Side-chain changes in a nanobody designed against a CoA-binding domain protein

The starting design was a 116-residue nanobody, modelled against helices and adjoining loops of a CoA-binding domain-containing protein from Actinomycetes.

Target sequence: MTATDDLIERILRDYDTITVVGASVDPAKAAHDVPAYMQHRGWRIIPVNPHADEILGEPVYRTLADVPEQVGLVDVFRPAEFTPDIARQAVAAGATALWLQLGIRSAEAREIAESAGLLYVEDRCLIIEQRRTQISRRSA

Starting binder sequence: QLQLVESGGGLVQAGGSMRLSCAASGTIDIFATGWHRQAPGKQRELVAKIYLDITLEDDSVKGRFTISRDNTKNTVYLQMNSLKVEDTAVYYCAAREYGSDDFAYWGQGTQVTVSS

Predicted structure:
């Protein structure tokens, strides 16, 4: 319906792997639940976290630069003041989409991402958008 | 705005079973819903959580407690089996919107007392 909604649908259709900056081991946190839900719906999750060794059964990388494969969609669970640097890291890693989760907005991160040609979404929850669109990545 | 009311607590002997219920004033399918407990002098801790078709029970209660939900009744349940004295606590139902950092909606709690 809106241009943002069309962009979100495109992202959900086009990316089968989500690299999650600020992923959490803590089951009380959205930074745990949202990646877990997307994984349940068939997305592959690459967690990025400074301390944990494993999240959701996946090996954890310290930074985006440490991810040993092409980074496409970067999903961010960090306070807004950290997101411009994360946008720079995503650009440097060759990402093609940047998504800031619900409650996280940054004009600077948007400018960095969009100037580099990344698809950009902020202040939206992947669970809410997956439920609205019913787009799923279930393996055949 | 979402109101949560717990029921089903009380006194039970060790080894016994009990089922807690949490009735919500509205549709709960857009919330992560869970049970927390607080023993005297201790911090409140998450015991079990359910969101959509995903459940999680804390390691301290795994195999003994099961969370479930009935969306037609807007009710969340905690089935507690093989109860131990250390399960004695006030049990709170809580809800968090998907994507929110914190559980924002809390019930008043129901006491569970496990006697030896």
């Amino acid at each position: 319906m809106t241009a943002t909604d069309d962009l979100i649908e495109r992202i959900l259709r086009d990316y089968d792997t989500i690299t999650v900056v600020g992923a959490s081991v803590d089951p009380a946190k959205a930074a745990h639940d949202v990646p877990a839900y997307m994984q349940h719906r068939g997305w592959r999750i690459i967690p990025v976290n400074p301390h944990a060794d494993e999240i959701l059964g996946e090996p954890v990388y310290r930074t985006l630069a440490d991810v040993p494969e092409q980074v496409g969609l970067v999903d961010v669970f960090r306070p807004a003041e950290f997101t411009p640097d994360i946008a720079r890291q995503a650009v440097a890693a060759g990402a093609t989409a940047l998504w800031l989760q619900l409650g996280i907005r940054s004009a600077e991160a948007r400018e960095i991402a969009e100037s580099a040609g990344l698809l950009y979404v902020e202040d939206r929850c992947l669970i809410i958008e997956q439920r609205r669109t019913q787009i799923s990545r279930r393996s055949a | 705005q979402l109101q949560l009311v717990e029921s089903g607590g009380g006194l039970v002997q060790a080894g016994g079973s009990m089922r807690l219920s949490c009735a919500a004033s509205g549709t709960i399918d857009i919330f992560a819903t869970g049970w927390h407990r607080q023993a005297p002098g201790k911090q409140r801790e998450l015991v079990a959580k359910i969101y959509l078709d995903i459940t999680l029970e804390d390691d301290s209660v795994k195999g003994r407690f099961t969370i479930s939900r009935d969306n037609t009744k807007n009710t969340v349940y905690l089935q507690m089996n093989s109860l131990k004295v250390e399960d004695t606590a006030v049990y709170y139902c809580a809800a968090r919107e998907y994507g929110s950092d914190d559980f924002a909606y809390w019930g008043q709690g129901t006491q569970v007392t496990v006697s030896s």

Residues were numbered sequentially along each chain, not by an antibody scheme. All structures and all effects of mutations were computed rather than measured.

The binder's CDR2 loop lay along a target helix. Its Lys49 and Tyr51 met target Asp33, its Leu52 and Ile54 rested on target Tyr37, and its Asp53 formed a salt bridge with target Arg41. In CDR3, Arg96 paired with target Asp33, Tyr98 lay against target Ile127, and Phe103 covered target Ala28. Asp29 of CDR1 paired with target Arg131, and Leu46 of the framework touched target Pro27.

1. Tyrosine in place of Ile54 rendered the binder far less sticky toward the target in the prediction. This CDR2 isoleucine had nestled against target Tyr37 and His40, whereas the tyrosine design could not be placed reliably. The long aromatic side chain may have been too large for the space. The starting design remained the running best.

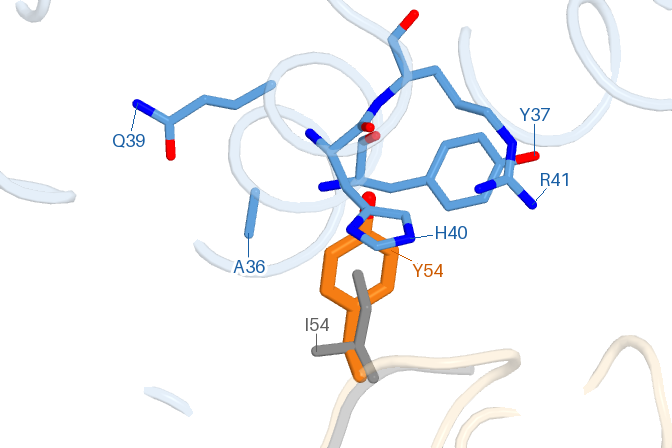
Tyrosine (orange) in place of binder Ile54 (gray), laid onto the earlier pose, with target residues including Tyr37 and His40 in blue. The close-ups each come from a single predicted structure, whose polar contacts are dashed; the text follows the consensus of the predictions, so the two can differ.

2. Consider serine in place of Gly99. Relative to the running best, predicted affinity was raised. The CDR3 glycine had only grazed target Ala30, Leu102 and Cys125, while serine settled against Cys125. Binder Arg96 gained a hydrogen bond to the backbone of target Pro27 and contact with Ala28, and binder Tyr98 gained a hydrogen bond to target Arg131, although binder Leu56 left Pro27. A small side chain probably filled a gap and steadied the loop. This design became the running best.

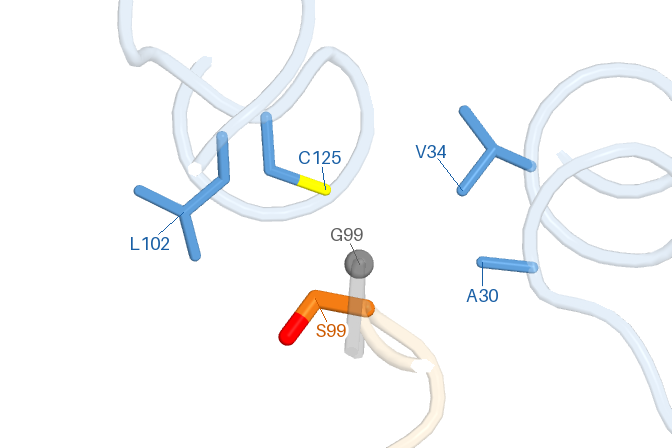
Serine in place of binder Gly99, with target Ala30, Val34, Leu102 and Cys125.

3. Owing to tyrosine in place of Ile54, now alongside Ser99, the modelled complex weakened greatly. Isoleucine's fit against target Tyr37 and His40 again gave way to an uncertain placement of the binder. The serine in CDR3 evidently could not compensate, and Ile54 was kept.

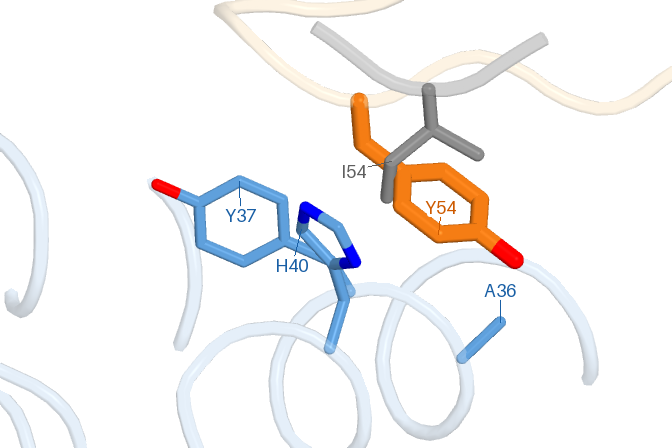
Tyrosine in place of binder Ile54, with target Ala36, Tyr37 and His40.

4. In predicted binding, the design with aspartate in place of Ile30 was severely impaired. The CDR1 isoleucine had made no lasting contact with the target. Aspartate formed a salt bridge with target Arg131, but binder Asp29 traded its own bridge to that arginine for a backbone hydrogen bond. Binder Tyr98 lost its bond to the same arginine, and binder Arg96 its bond to target Pro27. The new charge seemed to compete for a partner already well served, and it was dropped.

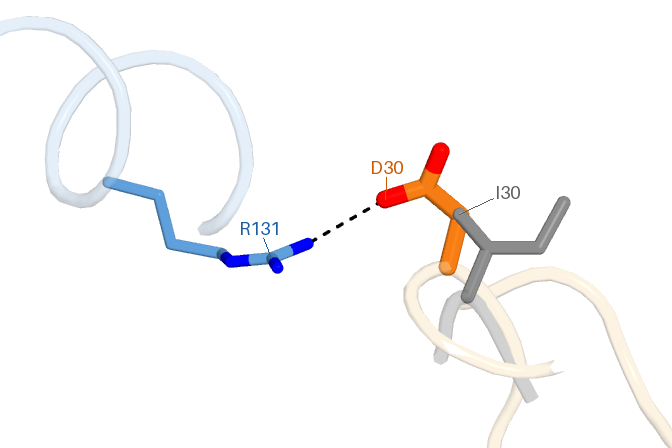
Aspartate in place of binder Ile30, with target Arg131.

5. Phenylalanine in place of Tyr98 made the modelled binder much less sticky toward the target. The ring still lay on target Ile127, but without a hydroxyl it could not hydrogen-bond to target Arg131. Binder Arg96 also lost its bond to target Pro27 and its packing against Ala28, though binder Ser99 reached target Leu102. The hydroxyl thus appeared to help hold CDR3 in position, and Tyr98 stayed.

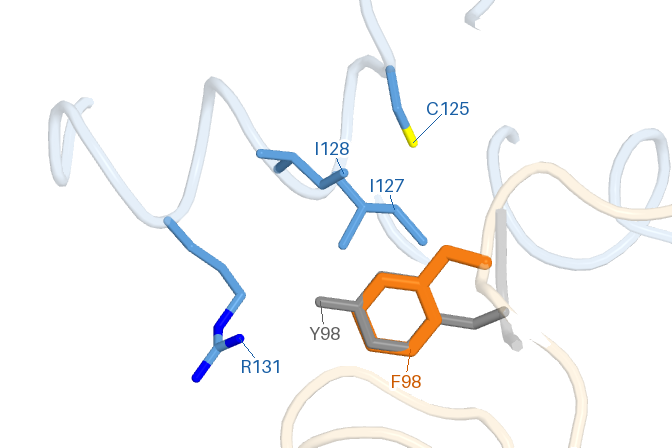
Phenylalanine in place of binder Tyr98, with target Cys125, Ile127, Ile128 and Arg131.

6. Consider isoleucine in place of Tyr51. Computed affinity fell far below that of the running best. In that design the CDR2 tyrosine both pressed against target Asp33 and hydrogen-bonded to its backbone. With isoleucine no dependable arrangement emerged, plausibly because a short hydrocarbon offers neither the reach nor the hydroxyl. Tyr51 was retained.

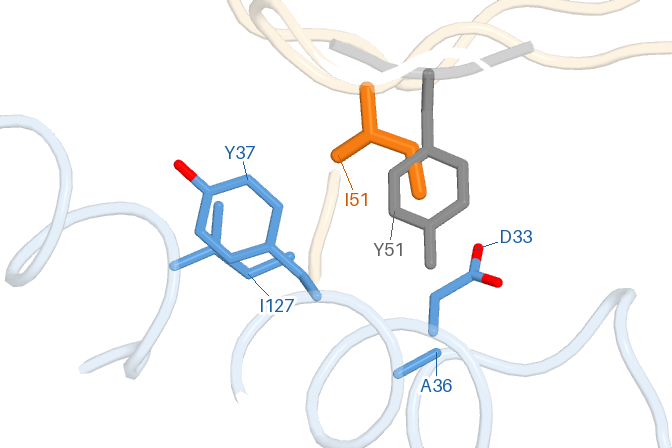
Isoleucine in place of binder Tyr51, with target Asp33, Ala36, Tyr37 and Ile127.

7. Owing to aspartate in place of Leu52, the predicted complex weakened. Leucine had leaned on target Tyr37 and Arg131. Aspartate still touched Tyr37 and formed salt bridges with target Arg41 and Arg131, yet binder Arg96, Tyr98 and Asp101 lost hydrogen bonds to target Pro27, Arg131 and Ala30, respectively. The charge pairs apparently did not repay these losses and the cost of stripping water from a carboxylate. The running best was unchanged.

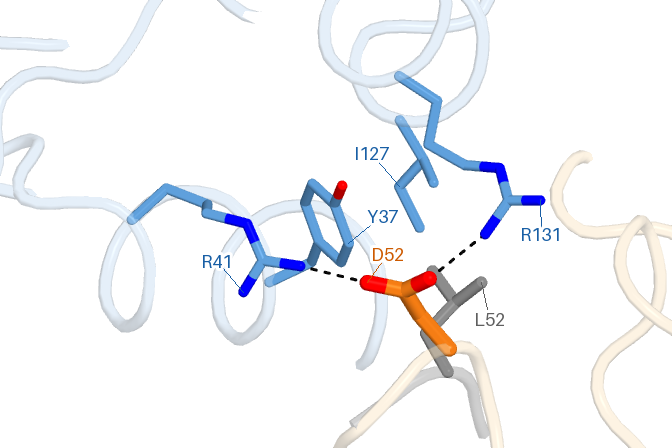
Aspartate in place of binder Leu52, with target Tyr37, Arg41, Ile127 and Arg131.

8. In computed binding, the design with tyrosine in place of Leu52 was impaired. The ring kept leucine's contacts with target Tyr37 and Arg131 and extended to Ile127. Despite some added packing elsewhere, binder Tyr51 lost its bond to the backbone of target Asp33, and binder Arg96 loosened its hold on target Pro27 and Ala28. The extra bulk may have displaced these anchors, and the mutation was set aside.

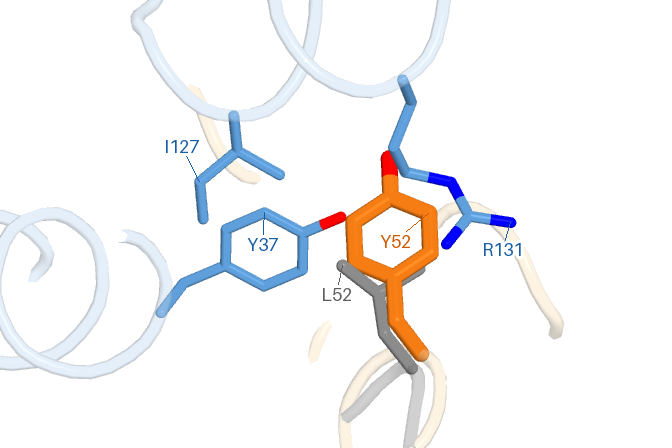
Tyrosine in place of binder Leu52, with target Tyr37, Ile127 and Arg131.

9. Tryptophan in place of Ser100 was predicted to render the binder stickier toward the target. The CDR3 serine had scarcely brushed target Ala30, whereas the broad indole lay against Leu102 and Gly103 in a target loop. It probably buried additional nonpolar surface while leaving the existing contacts in place. Trp100 joined Ser99 in the running best.

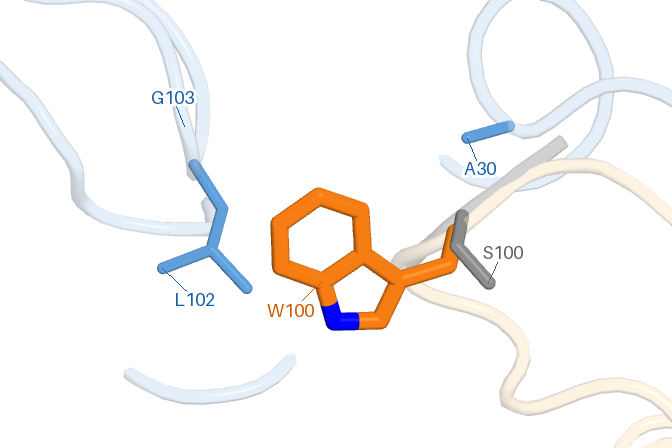
Tryptophan in place of binder Ser100, with target Ala30, Leu102 and Gly103.

10. Consider isoleucine in place of Leu52. Relative to the running best, expected affinity was raised. Isoleucine rested on target Tyr37 and Arg131, just as leucine had. Binder Asp29 gained a backbone hydrogen bond to Arg131, while binder Asp53 lost its hydrogen bond to target His40. This exchange did not clearly explain the gain, though the differently branched side chain may have fitted more neatly. Ile52 was carried forward.

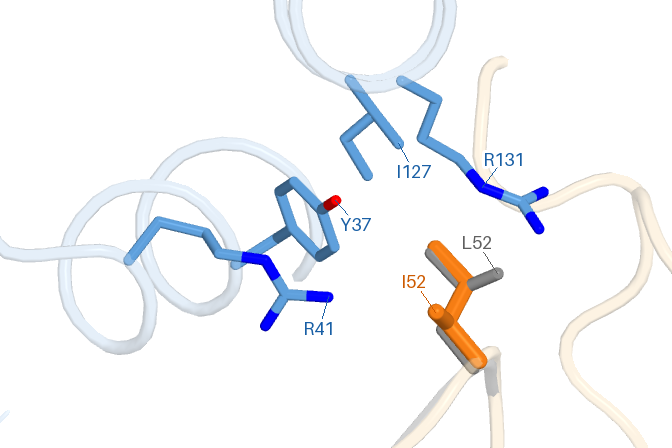
Isoleucine in place of binder Leu52, with target Tyr37, Arg41, Ile127 and Arg131.

11. Owing to tryptophan in place of Arg96, the computed complex weakened sharply. The CDR3 arginine had paired with target Asp33 and donated hydrogen bonds to the backbone of target Pro27 and Ala28. Tryptophan merely lay against target Ala28 and Lys29, and the binder sat differently. A neutral ring presumably could not replace that polar network, so Arg96 remained.

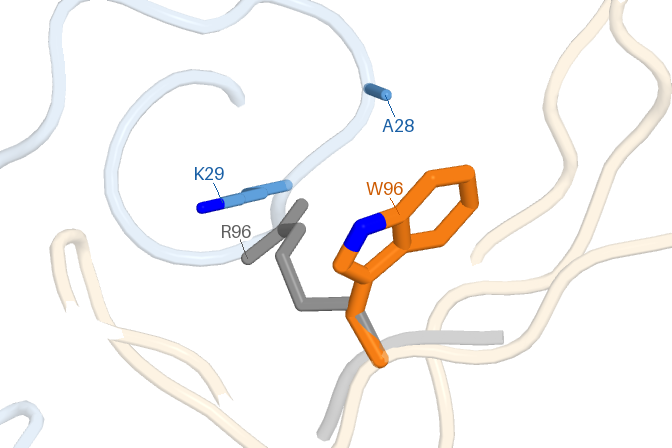
Tryptophan in place of binder Arg96, with the old binder laid onto the new pose beside target Ala28 and Lys29.

12. In predicted binding, the design with arginine in place of Asp53 was greatly impaired. The CDR2 aspartate had formed a salt bridge with target Arg41, and after the charge reversal the binder found no convincing position. Repulsion between the arginines was a likely cause, perhaps with crowding. Asp53 was kept.

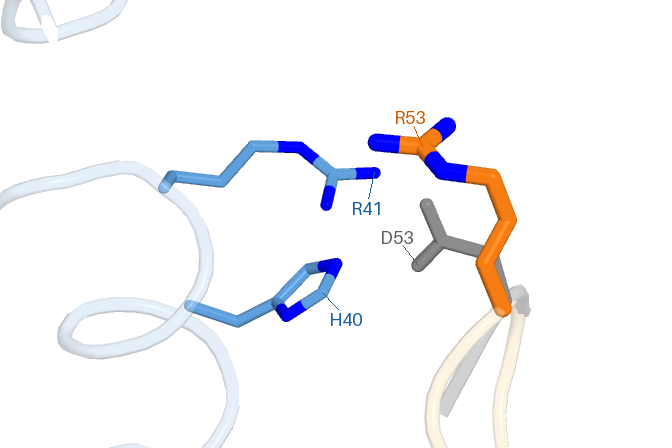
Arginine in place of binder Asp53, laid onto the earlier pose, with target His40 and Arg41.

13. Tyrosine in place of Ile54, this time alongside Ile52, Ser99 and Trp100, left the modelled binder far less sticky toward the target. Where isoleucine had fitted against target Tyr37 and His40, tyrosine once more yielded no trustworthy complex. Its recurrence on different backgrounds suggested a local problem of shape, and the running best stood.

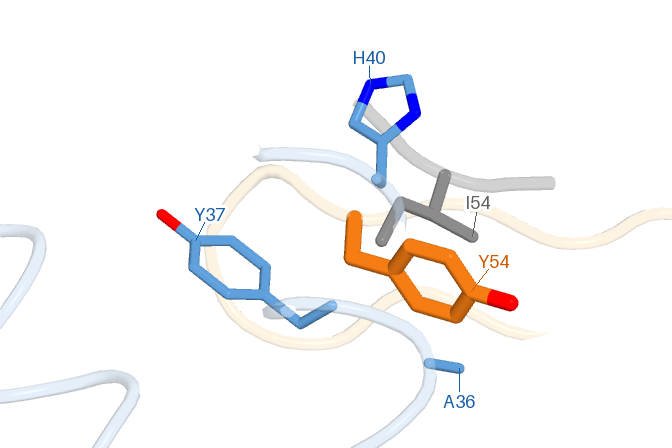
Tyrosine in place of binder Ile54, beside target Ala36, Tyr37 and His40.

14. Consider histidine in place of Tyr51. Relative to the running best, predicted affinity was much lowered. Tyrosine had packed against target Asp33 and bonded to its backbone, but the histidine design had no well-defined placement. Although histidine is aromatic and can donate a hydrogen bond, it was probably too short to span the same distance. Tyr51 stayed.

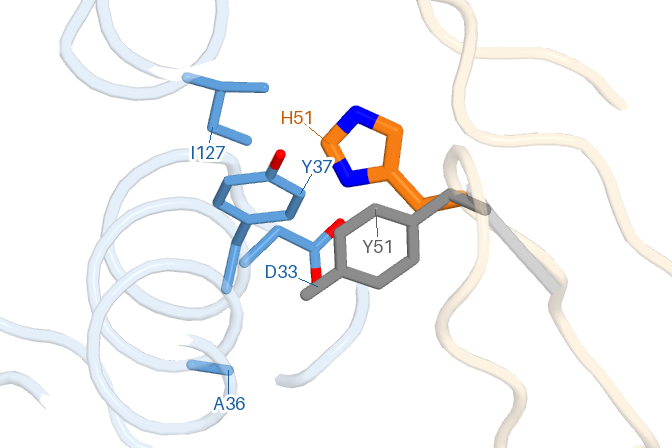
Histidine in place of binder Tyr51, with target Asp33, Ala36, Tyr37 and Ile127.

15. Owing to glutamate in place of Asp53, the modelled complex weakened. Glutamate preserved the salt bridge with target Arg41 and added packing and a hydrogen bond with target His40, so the contacts did not account for the result. The longer, more flexible side chain may have cost more to hold still. The mutation was not kept.

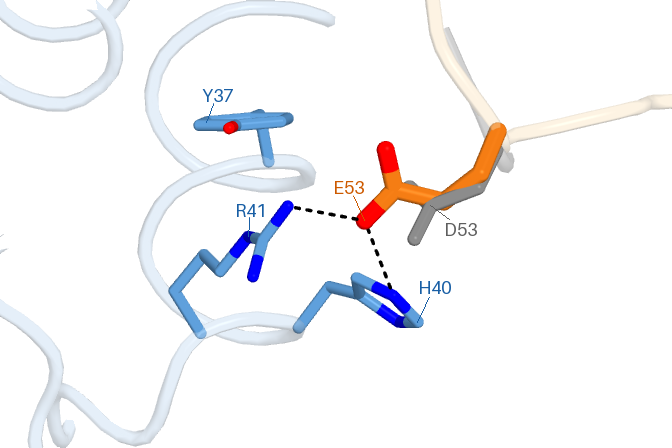
Glutamate in place of binder Asp53, with target Tyr37, His40 and Arg41.

16. In expected binding, the design with glutamate in place of Asp102 was impaired. The CDR3 aspartate had made a backbone-to-backbone hydrogen bond with target Ala28 and a salt bridge with target Lys29. Glutamate held neither steadily despite its identical charge, which suggested that length mattered here. Asp102 was retained.

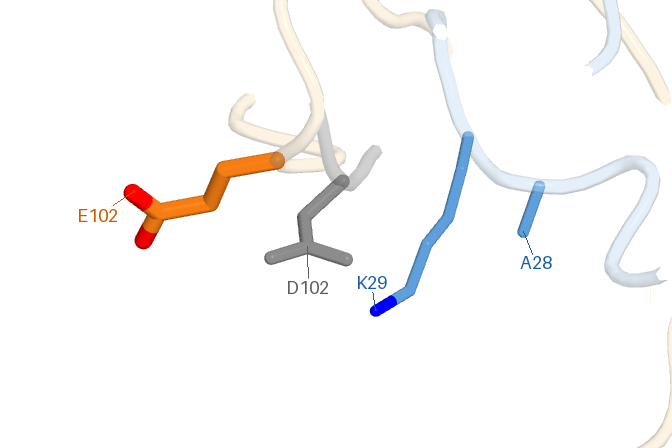
Glutamate in place of binder Asp102, with target Ala28 and Lys29.

17. Leucine in place of Tyr51 rendered the binder much less sticky toward the target in the prediction. Leucine still touched target Asp33 but could not hydrogen-bond to its backbone. Together with the isoleucine and histidine designs, this pointed to a need for tyrosine's long ring tipped with a hydroxyl. The running best was unchanged.

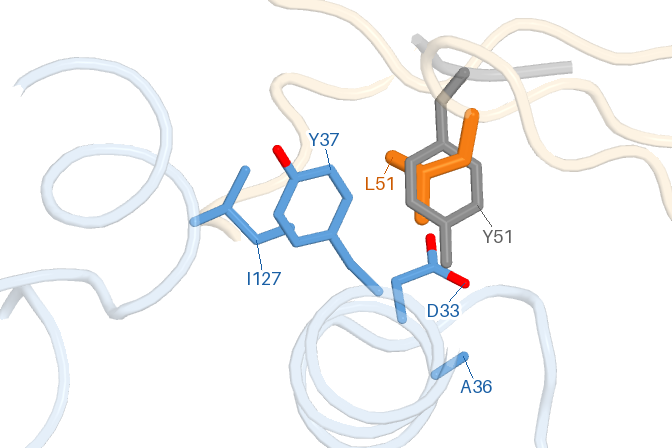
Leucine in place of binder Tyr51, with target Asp33, Ala36, Tyr37 and Ile127.

The best overall was design 10, which carried isoleucine in place of Leu52, serine in place of Gly99 and tryptophan in place of Ser100. Its predicted binding was far better than that of the starting design, and its interface was modelled with confidence.

Final binder sequence: QLQLVESGGGLVQAGGSMRLSCAASGTIDIFATGWHRQAPGKQRELVAKIYIDITLEDDSVKGRFTISRDNTKNTVYLQMNSLKVEDTAVYYCAAREYSWDDFAYWGQGTQVTVSS

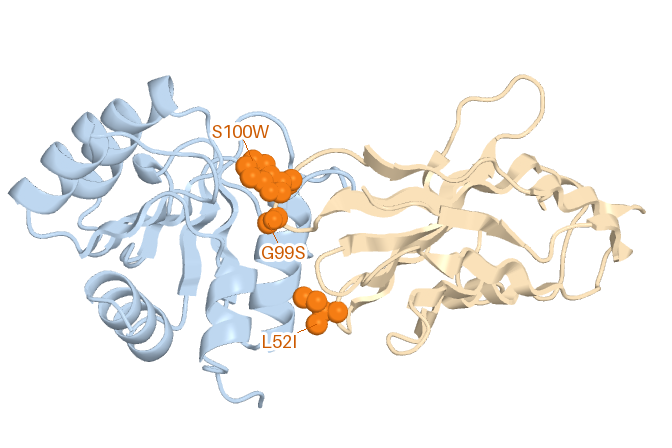
The whole final complex, with the target pale blue, the binder pale orange, and the mutated side chains Ile52, Ser99 and Trp100 as orange spheres.

The predictions favored a binder with closely fitted polar anchors. Binder Tyr51, Arg96 and Asp102 held the target stretch from Pro27 to Asp33, while binder Asp53 paired with target Arg41 and the hydroxyl of binder Tyr98 reached target Arg131. Binder Lys49 and Asp29 added salt bridges to target Asp33 and Arg131, respectively, though neither was varied. Around these anchors, the preferred side chains were isoleucines at binder positions 52 and 54 against target Tyr37, a small serine at 99 against target Cys125, and a broad tryptophan at 100 over target Leu102 and Gly103.

The predictions disfavored tyrosine's bulk at binder positions 52 and 54, loss of the tyrosines at 51 and 98, a neutral ring at 96, a positive charge at 53, longer acids at 53 and 102, and new acids at 30 and 52 near target Arg131. Added contacts tended to help where they reached underused target surface and left the main anchors in place.